# Tuning a helical minibinder against glutamine cyclotransferase

The target, a glutamine cyclotransferase from Corynebacterium: MIVAMPSNHRLFTPYAIALCTSLGLLLGGCQSAEQQQPEAMQVEILETRPFDPSVFTQGIEVTDHGLLVSSGMYGQSSIFYRDDQGNRLHEQQLEPELFGEGSTQFGNTVWQLTWRAGEAIERDATTLEQRRRVQYEGEGWGLCSFDDVLVMSDGTSTLRLLDPHSFEERTRLEVQGLSSADSKINELACVQGDDGREVYANVFLSTNVLKISLDDDSAELRGLIDASSVPNRAVSNPDHVLNGIANIPGSDEFWITGKRWPDIYRVRFH

The starting binder, 69 residues long: NSEEIFELQMEMQDLRLQLVRVMRAEAELEASGSGGSRSPTGKELERTRKRLQRQIEEIHRILLVMMSQ

Here is the predicted structure of the unmutated complex.
Amino acid sequence: MIVAMPSNHRLFTPYAIALCTSLGLLLGGCQSAEQQQPEAMQVEILETRPFDPSVFTQGIEVTDHGLLVSSGMYGQSSIFYRDDQGNRLHEQQLEPELFGEGSTQFGNTVWQLTWRAGEAIERDATTLEQRRRVQYEGEGWGLCSFDDVLVMSDGTSTLRLLDPHSFEERTRLEVQGLSSADSKINELACVQGDDGREVYANVFLSTNVLKISLDDDSAELRGLIDASSVPNRAVSNPDHVLNGIANIPGSDEFWITGKRWPDIYRVRFH
Amino acid sequence: NSEEIFELQMEMQDLRLQLVRVMRAEAELEASGSGGSRSPTGKELERTRKRLQRQIEEIHRILLVMMSQ
């Protein structure tokens, strides 16, 4: 035994930390455990504005055309831009058998998911008129974009990374560090930060918001945001939950709202 | 309890999709000309639509009670 090199206090953290996933407390395993523990975060409400209780909110995103809004429900689904006065611009109704889900702008295109039809709708970004439809496997929930990729959720703990022009799946990433209670990933906001890409996500039927670090081959939970303090003034219904998150470009601020909510909140997470 | 609420919400959405399909079938039958909604098919579609509407209302009432508990 090399007594001079390894001290007894070094042994309190041996390979158990290096195998920390299975053995506990030793060595560099401490770094792995800390990387797997999300920051507990809170919501600061900066502003409250009227929203639209007729919207079954499935997606929002700030754009140069206004707030892009995707609204769900069979027979009632639509997509439109909302201006500063609350007017709906370029509203397009979906076919009654389609349930509108997340949406995002990429260049001159808007992509809109459907819940269970296995279809995404490619739209002109100015008029929101449908150009074509593409097929994908399974359900579609949330959608947001970076400058070279779409990020899609499907109500599981995975994120799909898609080609923004073809909608073809490049890869799927299991989000590391989620509890089972936080595994139904819903609406998304993509944020290009100085330190890398972040995805902010609603969790289905939860007031938790996930802050996810994203790169080409991994997704990790970095922050768990408790949004339970954000008022829900919607007509009482189990469906009328927190859903809808949009980054305000060039800032650390977001719009958040919910399904059938009469309010939209400008917030910061800390 | 939240799993039960989720299951009822999914059932209600399945019924709403069926309802939309029946209503579309009623509209297409009416547009097809003579016999339309008065036909045996049209009367069956109407009965189905009304049944689906009642089922959706019942699930909605159950959800409201569960939420008020």

The site consisted mostly of target loops. In the starting complex, the binder's first helix stretched from the target's Phe204, Pro238 and Asp239, past Trp115 and Met73, to Tyr74, Pro96 and Glu97. Its second helix rested Leu63 and Met67 against the target's Pro238.

All structures and binding effects here came from computer modelling, with nothing measured at the bench. Each round made swaps in the best binder so far, called the parent sequence.

## Round 1: p.Phe6Leu and p.Arg16Asn

Compared with the parent sequence, p.Phe6Leu with p.Arg16Asn was predicted to reduce affinity. Leu6 kept the contact Phe6 had made with the target's Phe204 and added Lys184, while the shorter Asn16 lost hold of Met73. The binder's Gln9 also lost its hydrogen bond to the Pro238 backbone. Giving up an aromatic ring may have been costly, but the swaps were not separated. Both were dropped.

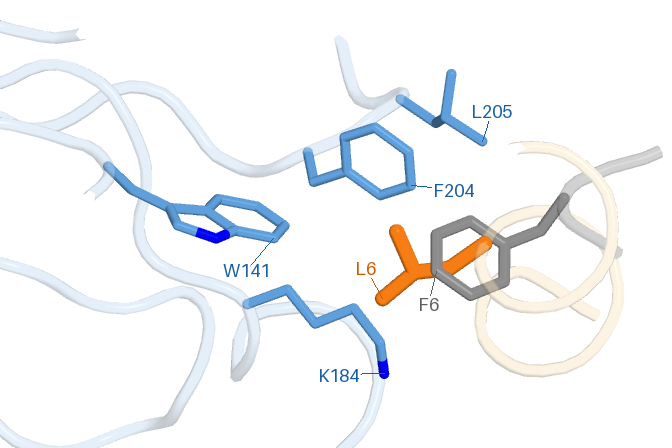
The p.Phe6Leu swap near Trp141, Lys184, Phe204 and Leu205, with the old side chain gray, the new one orange and target residues blue. Throughout, dashed lines are the polar contacts of just the one model drawn; the text goes by what most predictions agree on, which may be fewer bonds.

## Round 2: p.Leu17Ile and p.Arg24Lys

The variant carrying p.Leu17Ile and p.Arg24Lys was computed to bind far more weakly than the parent sequence. Leu17 had nestled against the target's Tyr74 and Glu97, and Arg24 had formed a salt bridge with Glu97. The variant could not be placed reliably, leaving no new contacts to inspect. Isoleucine branches closer to the backbone and lysine has less reach, so even these conservative swaps may have spoiled the fit.

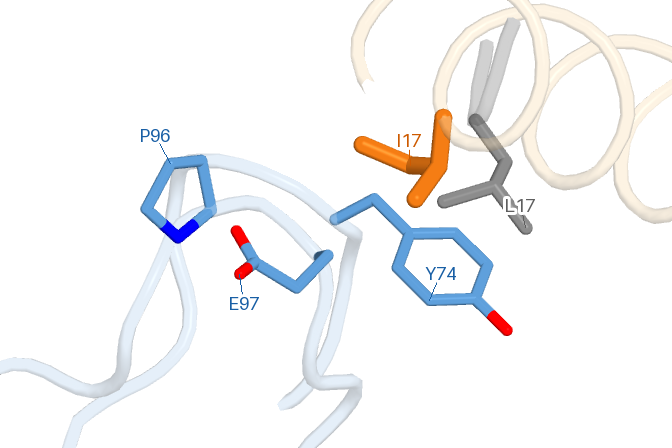
The p.Leu17Ile swap beside the target's Tyr74, Pro96 and Glu97.

## Round 3: p.Met12Arg and p.Gln13Gly

Introduced together, p.Met12Arg and p.Gln13Gly improved the predicted affinity. Met12 had only grazed the target's Asp239, whereas Arg12 formed a salt bridge with it. Gly13 gave up most of glutamine's contact with Trp115. Elsewhere, the binder's Phe6 reached Trp141, Leu64 met Pro238, and Gln9 traded its hydrogen bond to Pro238 for contact with Phe204.

The charge pair could explain the gain, as could closer seating of the helix once Gln13 was gone. This variant became the parent sequence.

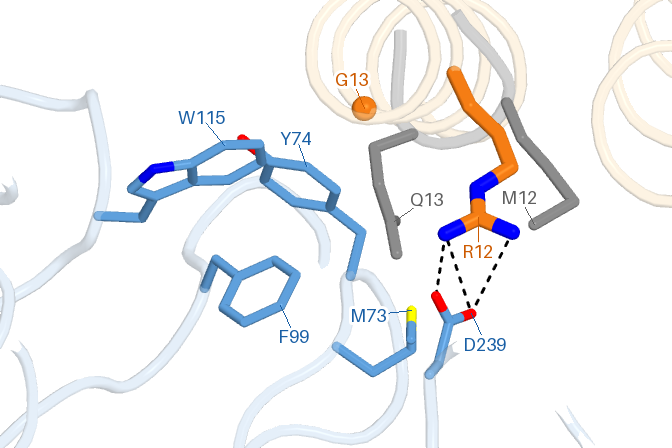
The p.Gln13Gly and p.Met12Arg swaps with the target's Met73, Tyr74, Phe99, Trp115 and Asp239.

## Round 4: p.Phe6Trp and p.Arg12Tyr

With p.Phe6Trp and p.Arg12Tyr, the complex was expected to form far less readily. Phe6 had fitted among the target's Trp141, Lys184 and Phe204, and Arg12 had paired with Asp239. No trustworthy binding geometry emerged for the variant. Tryptophan may have been too bulky, and tyrosine cannot supply a positive charge, so either could have contributed. Neither was kept.

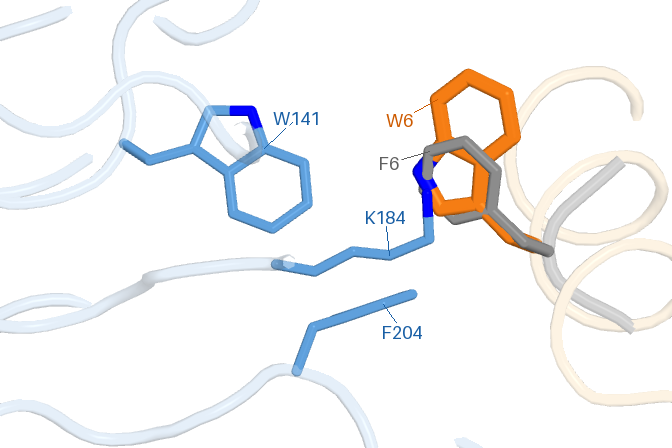
The p.Phe6Trp swap among the target's Trp141, Lys184 and Phe204.

## Round 5: p.Arg16Met

In the prediction, p.Arg16Met left the binder about as potent as the parent sequence. Methionine lay against the target's Met73 as arginine had, suggesting that this contact needed no charge. A salt bridge appeared between the binder's Glu3 and the target's Lys184 without a clear net benefit, and Arg16 stayed.

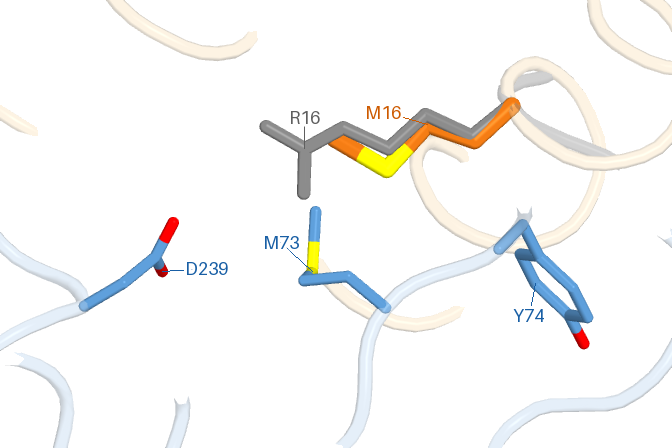
The p.Arg16Met swap near the target's Met73, Tyr74 and Asp239.

## Round 6: p.Arg12Lys and p.Leu17Pro

Together, p.Arg12Lys and p.Leu17Pro were predicted to reduce affinity sharply, and the variant had no dependable position on the target. Lysine retained the charge that had paired with Asp239. Proline, however, replaced the leucine lying against Tyr74 and Glu97, and it cannot donate the backbone hydrogen bond a helix needs. That made it the likelier cause. The parent sequence stood.

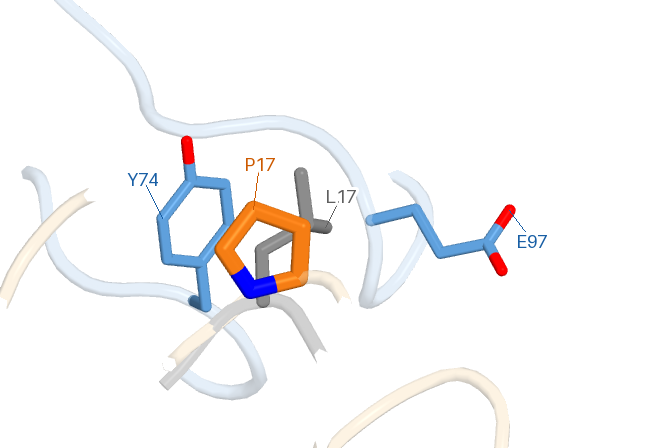
The p.Leu17Pro swap by the target's Tyr74 and Glu97, with the variant laid onto the earlier design's pose.

## Round 7: p.Phe6Tyr and p.Leu17Ala

For the variant with p.Phe6Tyr and p.Leu17Ala, modelled binding was weaker than for the parent sequence. Tyr6 stayed against the target's Trp141 and Phe204, left Lys184, and hydrogen-bonded to Trp115 and Glu139. Ala17 no longer held Tyr74 or Glu97. Losing leucine's nonpolar bulk may have outweighed the new hydrogen bonds, though tyrosine was not tested alone. Both swaps were discarded.

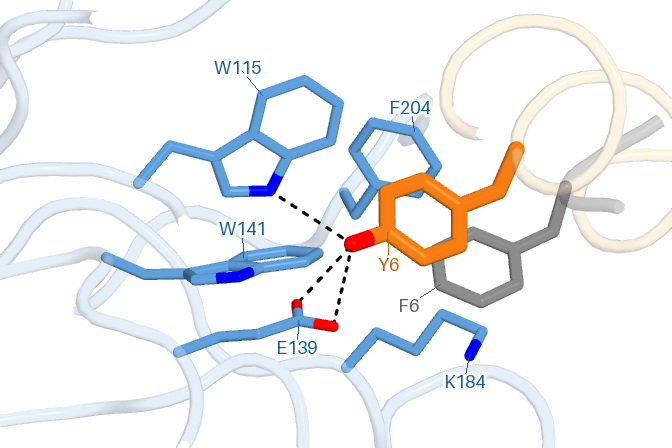
The p.Phe6Tyr swap with the target's Trp115, Glu139, Trp141, Lys184 and Phe204.

## Round 8: p.Arg24Met and p.Ala27Lys

Introducing p.Arg24Met and p.Ala27Lys gave a better computed affinity. Arg24's salt bridge with the target's Glu97 gave way to Met24 lying across Pro96 and Glu97. An exposed salt bridge competes with water, so covering the proline ring may have been worth more. Position 27 made no lasting target contact as either alanine or lysine, although an indirect effect remained possible.

Both swaps entered the parent sequence, in which Arg16 now also formed a salt bridge with the target's Asp239.

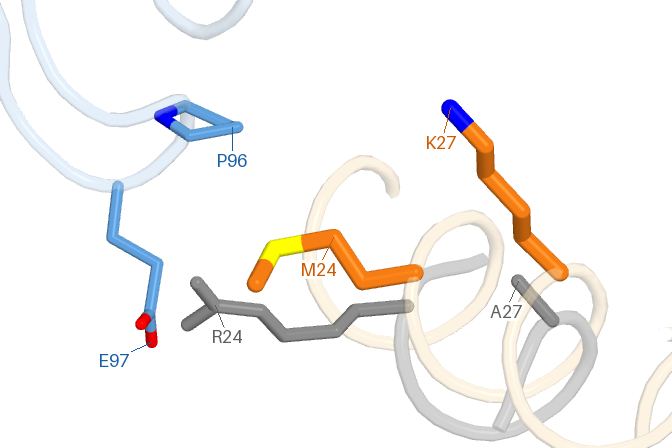
The p.Arg24Met and p.Ala27Lys swaps with the target's Pro96 and Glu97.

## Round 9: p.Arg16Ser

After p.Arg16Ser, the complex was expected to form about as readily as before. Serine lost both the Met73 contact and the Asp239 salt bridge, merely brushing the target's Tyr74. Those interactions apparently added little, perhaps because Arg12 already served Asp239. The swap was not adopted.

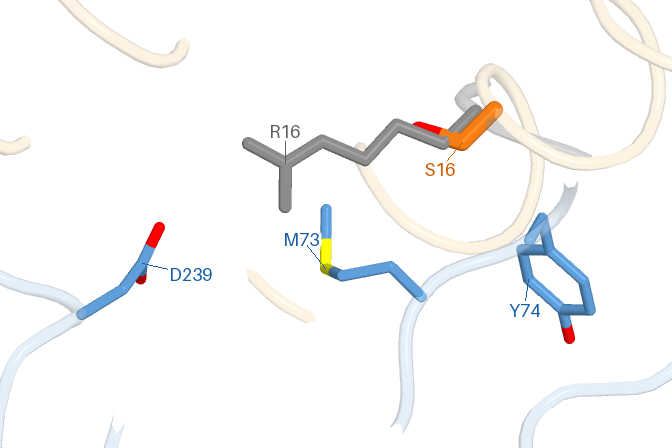
The p.Arg16Ser swap near the target's Met73, Tyr74 and Asp239.

## Round 10: p.Arg16Glu

The p.Arg16Glu swap left predicted potency roughly equal to that of the parent sequence. Glutamate gave up the Asp239 salt bridge and only skimmed the target's Met73 and Tyr74, while the binder's Val20 lost contact with Glu97. Tolerance of a reversed charge suggested that position 16 was peripheral. Arg16 remained.

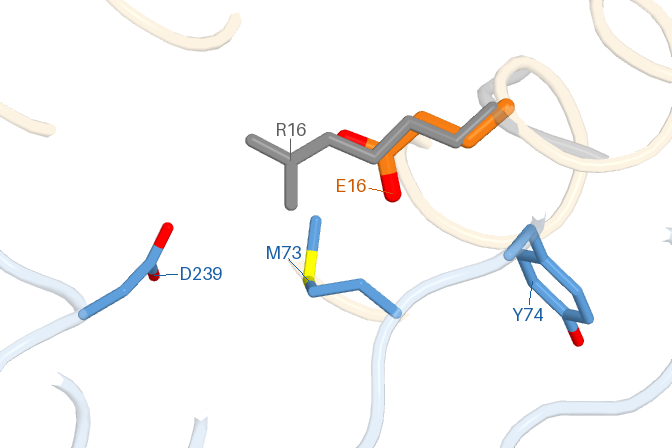
The p.Arg16Glu swap beside the target's Met73, Tyr74 and Asp239.

## Round 11: p.Met67Phe

Relative to the parent sequence, p.Met67Phe was predicted to preserve affinity. On the second helix, Phe67 covered the target's Leu205 and Pro238 just as Met67 had. This nonpolar patch seemed to accept either a flexible chain or a ring, and methionine was retained.

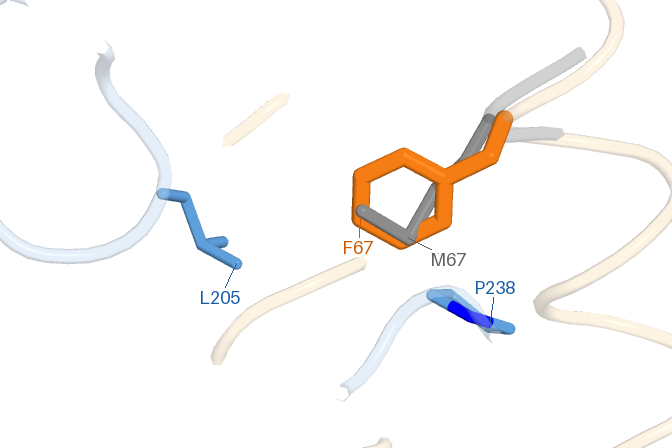
The p.Met67Phe swap against the target's Leu205 and Pro238.

## Round 12: p.Arg12Lys and p.Arg16Met

The variant combining p.Arg12Lys and p.Arg16Met had modelled binding on par with the parent sequence. Lys12 kept the salt bridge to the target's Asp239, and the binder's Gln9 gained a hydrogen bond there. Met16 lacked arginine's salt bridge and only grazed Met73 and Tyr74. Lysine thus looked adequate at position 12, strengthening the case against proline in round 6. The parent sequence was unchanged.

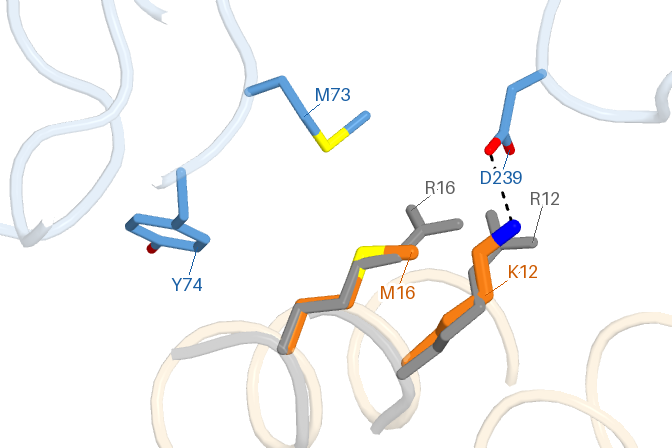
The p.Arg16Met and p.Arg12Lys swaps with the target's Met73, Tyr74 and Asp239.

## Round 13: p.Gln9Met

Introduced alone, p.Gln9Met improved the predicted affinity. Gln9 had leaned on the target's Phe204, while Met9 extended that contact to Leu205 and Pro238, even as the binder's Met67 let go of Leu205. Replacing a polar amide with a flexible nonpolar chain probably suited this hydrophobic cluster. Met9 joined the parent sequence.

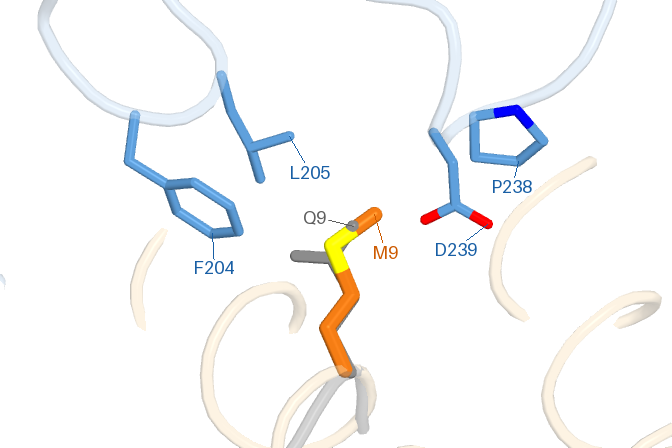
The p.Gln9Met swap among the target's Phe204, Leu205, Pro238 and Asp239.

## Round 14: p.Arg16Leu and p.Met24Phe

With p.Arg16Leu and p.Met24Phe, the complex was expected to form less readily. Leu16 lost the Asp239 salt bridge and made only glancing contact with the target's Met73 and Tyr74. Phe24 failed to maintain methionine's hold on Pro96 and Glu97. Given the earlier tolerance at position 16, the rigid ring at 24 was the likelier problem. Both swaps were set aside.

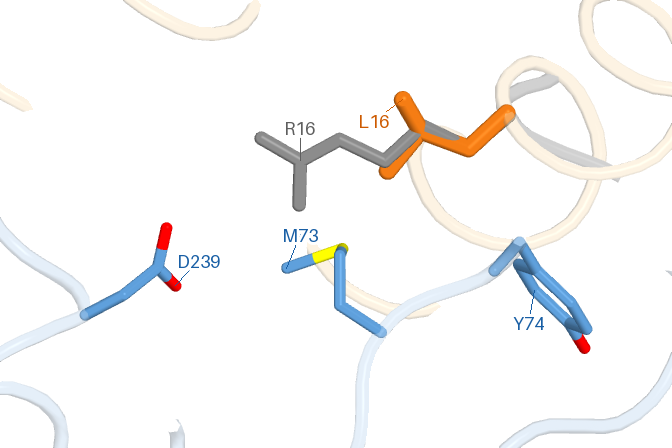
The p.Arg16Leu swap near the target's Met73, Tyr74 and Asp239.

## Round 15: p.Ile5Glu and p.Leu63Phe

The pair p.Ile5Glu and p.Leu63Phe made the binder less potent in the prediction. Position 5 only brushed the target's Leu205 before and after. Phe63 pressed on Pro238, which Leu63 had scarcely reached, but the binder's Met9 lost its own contact there. The ring may have displaced Met9, or glutamate may have been unwelcome beside a nonpolar residue. Neither was carried forward.

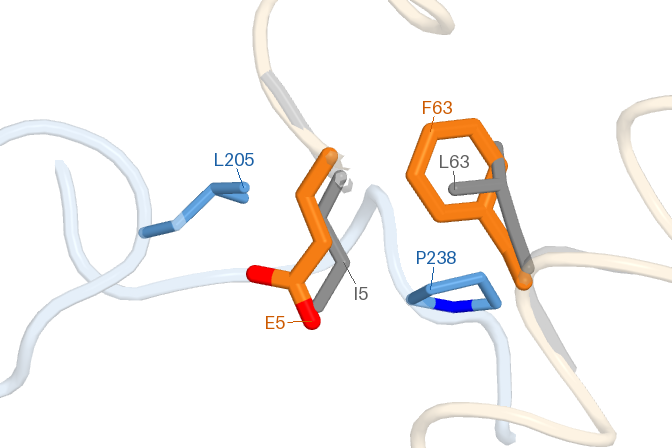
The p.Leu63Phe and p.Ile5Glu swaps with the target's Leu205 and Pro238.

## The resulting design

The best design came from round 13 and carried p.Gln9Met, p.Met12Arg, p.Gln13Gly, p.Arg24Met and p.Ala27Lys. It was predicted to bind far better than the starting binder, with a confidently modelled interface.

Its sequence: NSEEIFELMMERGDLRLQLVRVMMAEKELEASGSGGSRSPTGKELERTRKRLQRQIEEIHRILLVMMSQ

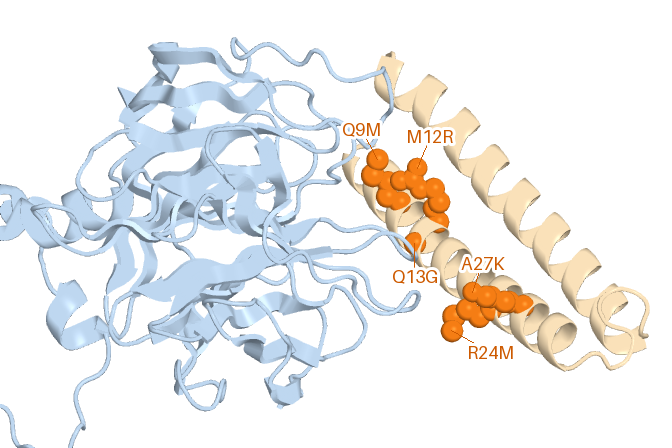
The final complex, with the target pale blue, the binder pale orange and side chains that differ from the start shown as orange spheres.

## What this target wants from a binder

The predictions favored nonpolar contact at both ends of the site, joined by an unbroken helix. At one end, the binder's Phe6 sat among the target's Trp141, Lys184 and Phe204, and Met9 covered Phe204, Leu205 and Pro238. At the other, Leu17, Val20 and Met24 lay along Tyr74, Pro96 and Glu97. Between them, the models favored arginine or lysine at position 12, facing Asp239, in designs with glycine at 13. Positions 16 and 67 looked adaptable, with the latter accepting methionine or phenylalanine.

Supporting contacts, never varied directly, included the binder's Met10 with Trp115 and Arg116, its Glu3 and Arg21 in salt bridges with Lys184 and Glu97, and its His60 and Leu64 against Pro238.

The predictions argued against replacing Phe6 or Leu17, above all with a mid-helix proline, and against aromatic rings at 12, 24 or 63 or glutamate at 5. Each of those warnings came from paired swaps, so the individual blame remained an inference.